Designing a nanobody against a lipocalin-like domain-containing protein

Target, a lipocalin-like domain-containing protein: MSLDDKRAQISAMFYLSIDDADIDDCLGVSSISVSGNWIDFNISKCELKETRSAPGELVQQELSATCTDSSEANESFIREQCDGYGLLRIDYSNGERKVVGTDKNPVQLSIERSGSPVAITLSLKRSSAEFSKFLKSF

Starting nanobody, numbered sequentially along the chain: QVQLQESGGGLVQAGGSLRLSCAASGNDVSLYSAGWYRQAPGKEREFVAAIYGYSGINYADSVKGRFTISRDNAKNTVYLQMNSLKPEDTAVYYCASLQSDYWGQGTQVTVSS

This is the structural model for those sequences.
């Protein structure tokens, strides 16, 4: 059995409003530079699916995340962040950090309070010219 | 002025242990989500370990079982306990605040055979 069979899991999801971000991005480059103070949404579960059906087609990006802190204060805080547009940072268990969205095509999250027990669900479904990019370090 | 300062590096024989510390010198830098990275000469920087505020701890496969990351919130300090050190662990080790993208200047760890 190869040690490489183990898939990386999503460990954390951060958000940064486009209004608070300093972004350096080039089309066709697989990495992106983003400076700013990322907000940790304290997710308990997150899945990101990115699919391009054929060469030349757009990438379909689907994300769902769950935050179990359903307090009024946390829900209001998250709703305020989700009213605008921004970038998502997805930190994986193997240390990879990927960014969904760019300054030219930022994301907006949908928020729902639901479930049993009650939790906050964050989601998006969008099209993008490119897959999510690796966050540059240094 | 805000800085992250690593300490605890040095020269150690293979099989030995070191404990690295990372402290913020300013008031506004949180190490609630923090990470350790390392860079050996001629290599790209690589992930070592991360600790996230409400949740998990992640380790690179190469250090699992040997290294332990921990955090002291009262001291705003993150630690990396490194056991069973190998020559391939030789590198400059960098601490980072994962929320604010602040990085320390690094501490040298050298493991001799």
């Amino acid at each position: 059995m190869s040690l490489d069979d183990k898939r990386a899991q999503i460990s954390a999801m951060f958000y940064l409003s486009i209004d608070d971000a300093d972004i350096d991005d080039c089309l066709g480059v697989s990495s992106i530079s983003v400076s700013g103070n990322w907000i940790d949404f304290n997710i308990s579960k997150c899945e990101l699916k990115e699919t391009r059906s054929a060469p030349g087609e757009l990438v379909q990006q689907e994300l769902s995340a769950t935050c179990t802190d359903s307090s009024e204060a946390n829900e209001s805080f998250i709703r305020e962040q989700c009213d605008g547009y921004g970038l998502l940072r997805i930190d994986y268990s193997n240390g990879e950090r990927k960014v969904v969205g760019t300054d030219k095509n930022p994301v907006q999250l949908s928020i729902e309070r639901s479930g049993s027990p009650v939790a906050i669900t964050l989601s998006l479904k969008r099209s993008s010219a490119e897959f999510s990019k690796f966050l540059k370090s240094f | 002025q805000v800085q992250l300062q690593e300490s605890g590096g040095g020269l150690v024989q293979a099989g030995g242990s070191l404990r690295l510390s990372c402290a913020a010198s300013g008031n506004d830098v949180s190490l609630y989500s923090a990470g350790w990275y390392r860079q050996a000469p001629g290599k790209e920087r690589e992930f070592v370990a991360a600790i996230y505020g409400y949740s998990g701890i992640n380790y690179a496969d190469s250090v699992k079982g040997r290294f332990t990351i921990s955090r002291d919130n009262a001291k705003n300090t993150v630690y990396l306990q490194m056991n069973s050190l190998k020559p391939e662990d030789t590198a400059v080790y960098y601490c980072a605040s994962l929320q604010s993208d602040y990085w320390g200047q690094g501490t040298q760890v050298t493991v001799s055979s």

Every structure and outcome here comes from prediction rather than measurement.

(1) Problem: Binder Ser33 grazes target Phe14 and Asp40, while the backbone of binder Leu98 hydrogen-bonds to target Arg89. Would swapping the starting design, our first reference, for the S33E/L98Q variant improve binding? Solution: No, a large setback is predicted, and the reference stays. No reliable pose emerges. Glutamate may be repelled by target Asp40, but neither mutation is tested alone.

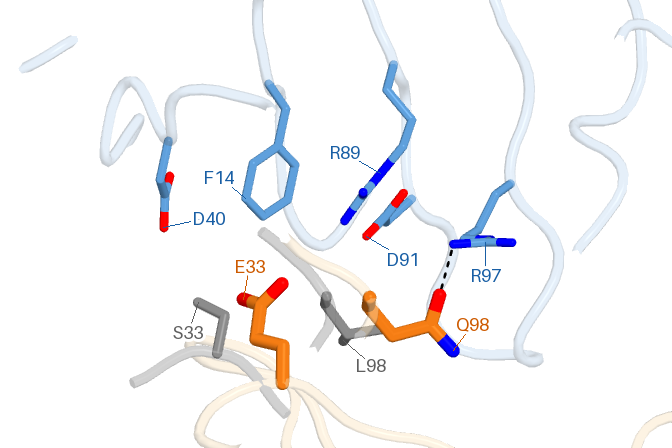
S33E and L98Q near target Phe14, Asp40 and Arg89, with old side chains gray, new ones orange and target residues blue. Throughout, dashed lines are the polar contacts of just the one model drawn; the description keeps to bonds found in a majority of the models.

(2) Problem: Tyr52, in the binder's CDR2 loop, rests against target Ser11, Ala12, Phe14 and Asp91, and hydrogen-bonds to that aspartate. Is Y52W an upgrade? Solution: No, it is a severe predicted downgrade. The variant cannot be placed with confidence, perhaps because tryptophan is too bulky and lacks tyrosine's hydroxyl.

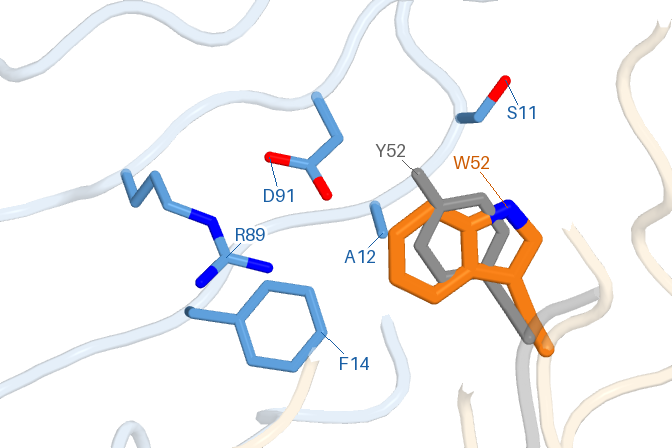
Y52W overlaid on the reference pose, beside target Ser11, Ala12, Phe14 and Asp91.

(3) Problem: Binder Ser33 in CDR1 only brushes the target, and Gln99 in CDR3 pairs backbone to backbone with target Trp38. Is binding diminished in the S33N/Q99T variant? Solution: No, predicted binding is enhanced, and this becomes the reference. Asn33 hydrogen-bonds to target Asp40, and Thr99 lies against target Phe14. Binder Tyr52 loses its contact with that ring, and binder Ser100 its bond to target Asn37. The gains apparently outweigh the losses, though either mutation could be responsible.

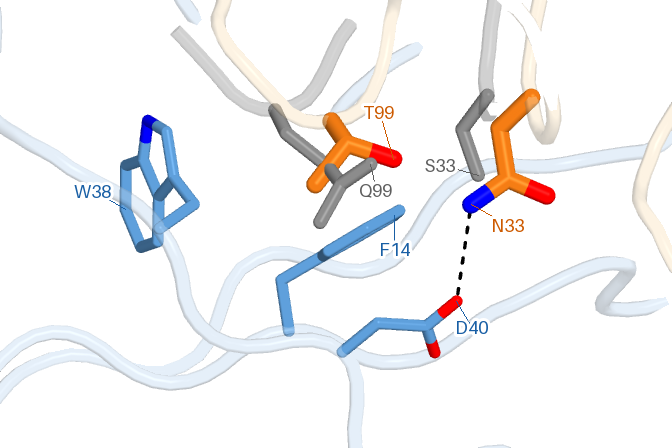
S33N and Q99T with target Phe14, Trp38 and Asp40.

(4) Problem: Binder Tyr32 skims target Asn42, while binder Asn58 hydrogen-bonds to target Ser11 and leans on Ser93. Is Y32E/N58G a good idea or a bad one? Solution: Neither, really. Predicted binding holds steady, so the reference stays. Glu32 has no stable partner and Gly58 scarcely reaches target Ser93. Binder Asn33 and Tyr52 gain packing against target Phe14, which may compensate.

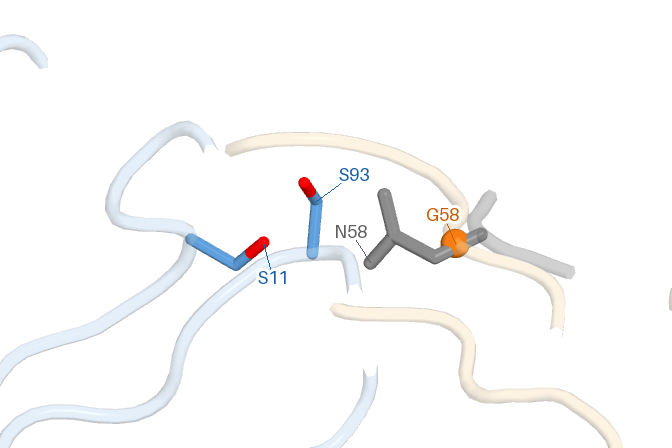
N58G beside target Ser11 and Ser93.

(5) Problem: Binder Tyr54 lies against target Asn42, binder Gly56 has no lasting contact, and binder Asp101 forms a salt bridge with target Arg97. Should you expect Y54N/G56N/D101E to boost binding? Solution: Yes, a boost is predicted, and the variant becomes the reference. Asn54 hydrogen-bonds to the target backbone at Ser11 and Ile43, while Asn56 packs against Ser11 and also bonds to its backbone. Glu101 bridges target Arg89 and Arg97 and touches Trp38. Binder Asn33 and Tyr52 gain contact with target Phe14, which binder Thr99 leaves for a backbone bond with target Trp38. Amides suit exposed backbone and glutamate reaches farther than aspartate, so both loops may contribute.

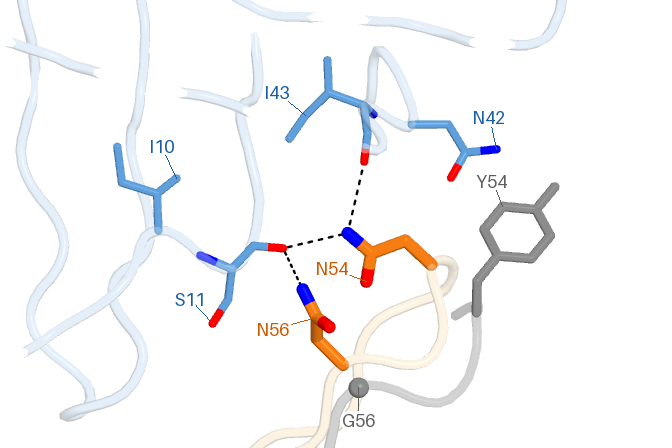
Y54N and G56N with target Ile10, Ser11, Asn42 and Ile43.

(6) Problem: Binder Asn33 touches target Phe14 and bonds to Asp40, and in this reference binder Ser100 bonds to target Asn37. Should N33Y/S100Q go into the affinity-maturation round? Solution: No, it is predicted to undermine binding badly. Tyr33 keeps both contacts, but Gln100 merely grazes target Gly36 and Asn37. Binder Asn54 loses its bonds to the target backbone, and Tyr52 comes off target Ser11. The larger ring at 33 may displace CDR2, although S100Q could share the blame.

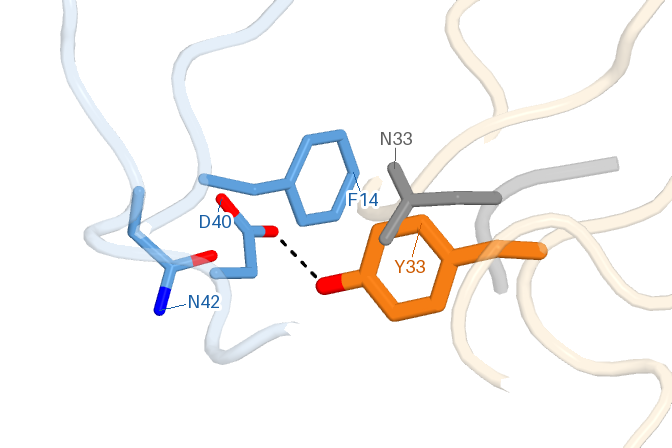
N33Y with target Phe14, Asp40 and Asn42.

(7) Problem: Binder Tyr52 combines ring packing with a hydrogen bond to target Asp91. Would replacing the reference with the Y52F variant improve our hit? Solution: No, the computed setback is large. Phe52 touches the same target residues, but the hydrogen bond disappears and the pose shifts. Since only the hydroxyl is removed, its bond probably helps hold the binder in position.

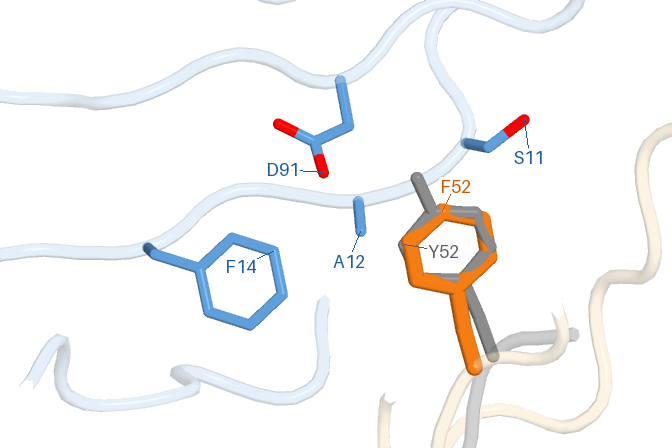
Y52F among target Ser11, Ala12, Phe14 and Asp91.

(8) Problem: Binder Tyr52 bonds to target Asp91, neighboring Gly53 brushes target Asp40 and Asn42, and binder Leu98 holds target Arg89 through its backbone. Is Y52H/G53N/L98Q an upgrade? Solution: No, it is modelled as a steep downgrade. His52 bonds to target Ser11 and touches Ala12, but gives up Phe14 and Asp91. Asn53 adds little, while Gln98 keeps the backbone bond and gains a hydrogen bond to target Arg97. Losing tyrosine's contacts plausibly costs more than the new bonds return.

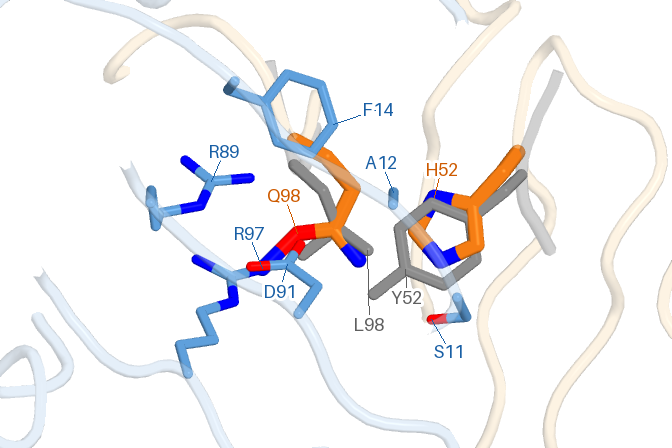
Y52H and L98Q with target Ser11, Ala12, Phe14, Arg89, Asp91 and Arg97.

(9) Problem: Binder Asn33, Tyr52 and Asn54 hydrogen-bond to the target's Asp40, Asp91 and backbone, respectively. Is binding diminished in the N33I/Y52D/N54D variant? Solution: Yes, predicted binding is greatly diminished. Without a dependable pose, only chemistry offers clues: isoleucine's side chain cannot hydrogen-bond, and Asp52 would face a like charge at target Asp91.

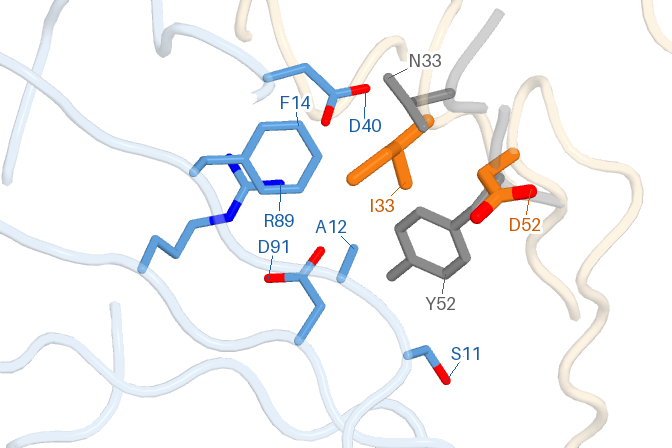
N33I and Y52D overlaid on the reference pose, near target Phe14, Asp40 and Asp91.

(10) Problem: Binder Asn33 bonds to target Asp40, binder Asn56 to the backbone of target Ser11, and binder Ser100 to target Asn37. N33D/N56D/S100P: good idea or bad? Solution: Bad idea; computed binding drops sharply. No convincing complex forms. Aspartate lacks asparagine's donor group and proline constrains the loop, so any of these mutations might contribute.

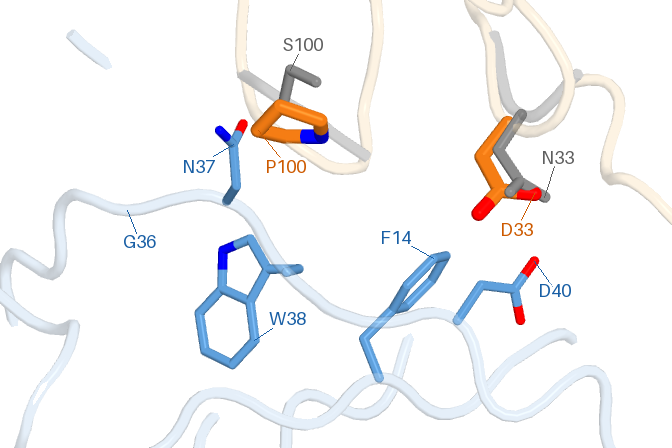
N33D and S100P overlaid on the reference pose, near target Phe14, Asn37 and Asp40.

(11) Problem: Binder Asn54 and Asn56 bond to the target backbone, and binder Tyr59 lightly touches target Ser93. Should you expect a boost from N54H/N56L/Y59Q? Solution: No, expect a large decline. His54 and Gln59 make no stable contact, Leu56 meets target Ser11 without bonding, and binder Thr99 loses its backbone pairing with target Trp38. This suggests that packing cannot replace the asparagines' hydrogen bonds, though the mutations are not separated.

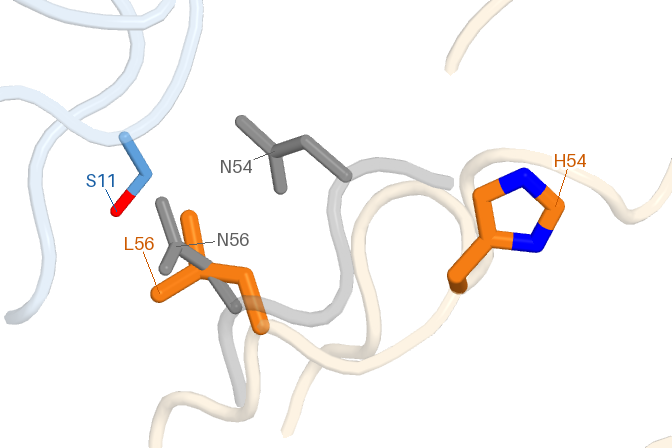
N54H and N56L beside target Ser11, with the reference overlaid on the variant's pose.

(12) Problem: Binder Asn58 still bonds to target Ser11 and rests on Ser93. Should N58G alone go into the maturation round? Solution: Yes, it is predicted to boost binding, and becomes the reference. Gly58 hardly touches target Ser93, but binder Tyr59 now pairs with that residue backbone to backbone. Binder Thr99 regains target Phe14, while binder Glu101 leaves target Trp38. Glycine may let the backbones approach more closely. Variant 4 carries this mutation without a net gain, so either Y32E offsets it there or the benefit depends on the mutations from variant 5.

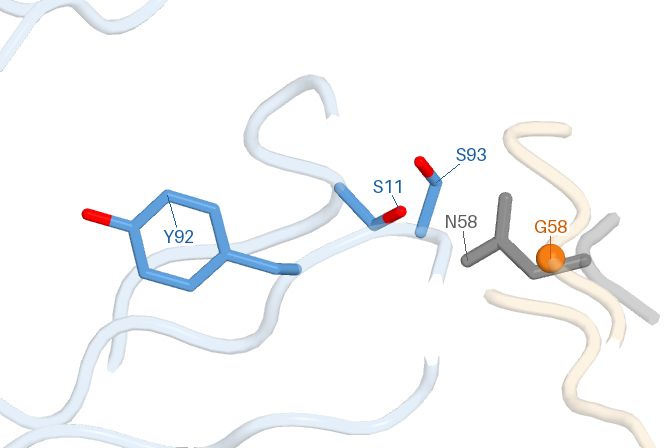
N58G with target Ser11, Tyr92 and Ser93.

(13) Problem: Binder Asp28 and Ser55 have no persistent target contact, and binder Ile57 grazes target Ser93. Would switching to D28G/S55G/I57L improve our hit? Solution: No, the predicted change is lateral, and the reference stays. Neither glycine engages the target, Leu57 brushes target Ser11 and Ser93, and binder Tyr32 gains a hydrogen bond to target Asn42. The mutated positions seem too peripheral to matter much.

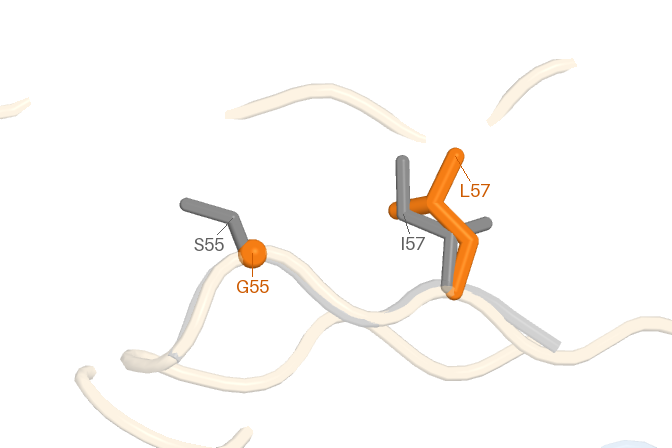
S55G and I57L, with no target residue near enough to draw.

(14) Problem: Binder Tyr52 packs around target Phe14 and Asp91, while binder Glu101 forms a salt bridge with target Arg97 and touches Phe138. Is Y52S/E101F an upgrade? Solution: No, a major downgrade is predicted. There is no trustworthy pose to inspect, but removing both the tyrosine ring and the negative charge probably weakens separate parts of the interface at once.

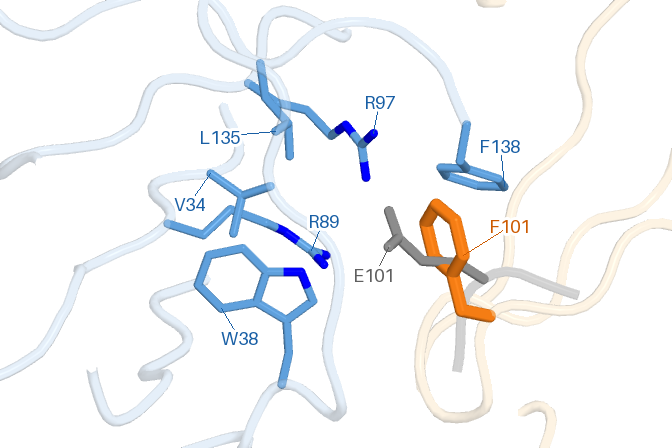
E101F overlaid on the reference pose, near target Trp38, Arg89, Arg97 and Phe138.

(15) Problem: Binder Asp28 and Ser30 lack stable target contacts, and binder Thr99 rests on target Phe14. Is binding diminished in D28G/S30T/T99N? Solution: No, predicted binding is about the same, and the reference stays. Gly28 and Thr30 remain unengaged, while Asn99 trades the packing for hydrogen bonds to the backbone of target Trp38, apparently an even exchange.

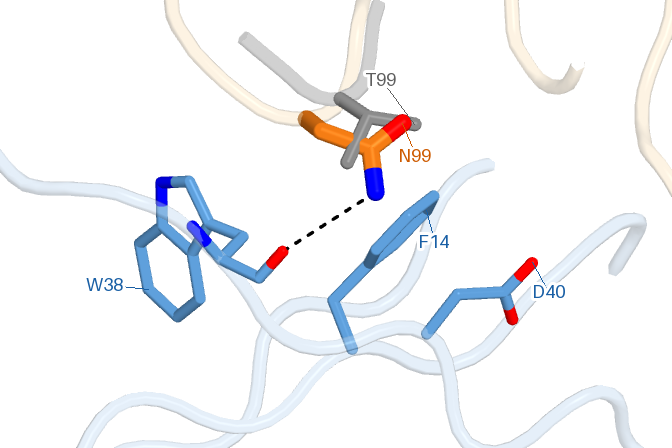
T99N with target Phe14, Trp38 and Asp40.

The best design is variant 12, which carries S33N, Y54N, G56N, N58G, Q99T and D101E. Its interface is confidently modelled, and it is predicted to bind far better than the start.

Final sequence: QVQLQESGGGLVQAGGSLRLSCAASGNDVSLYNAGWYRQAPGKEREFVAAIYGNSNIGYADSVKGRFTISRDNAKNTVYLQMNSLKPEDTAVYYCASLTSEYWGQGTQVTVSS

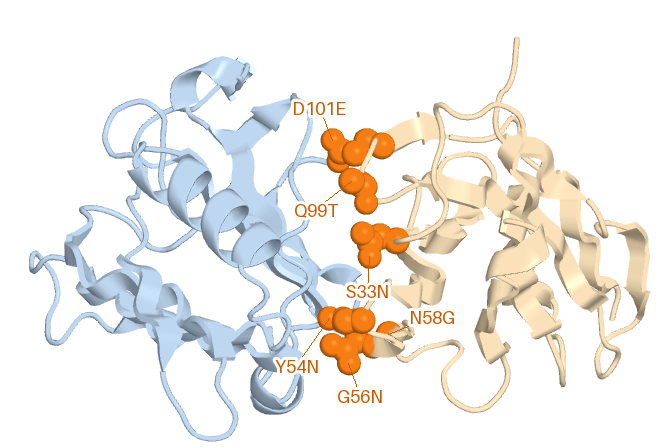
The final complex, with the target pale blue, the binder pale orange and the mutated side chains as orange spheres.

The predictions most clearly favor tyrosine at binder position 52, with its ring against target Ser11, Ala12 and Phe14 and its hydroxyl bonded to Asp91. Every variant replacing it fares far worse. They also favor small neutral amides at binder 33, facing target Asp40, and at binder 54 and 56, facing the backbone around target Ser11, although that evidence comes from combined mutations. In this setting, glycine at binder 58 appears to allow backbone pairing with target Ser93.

In CDR3, the favored design has glutamate at 101 opposite target Arg97 and a backbone bond from 98 to target Arg89, while 99 accepts threonine or asparagine. The framework aromatics Phe47 and Trp103 supply packing but are never varied. The predictions argue against replacing Tyr52 and, more tentatively, against acidic or bulky residues at binder 33, losing the amides at 54 and 56, or removing the charge at 101.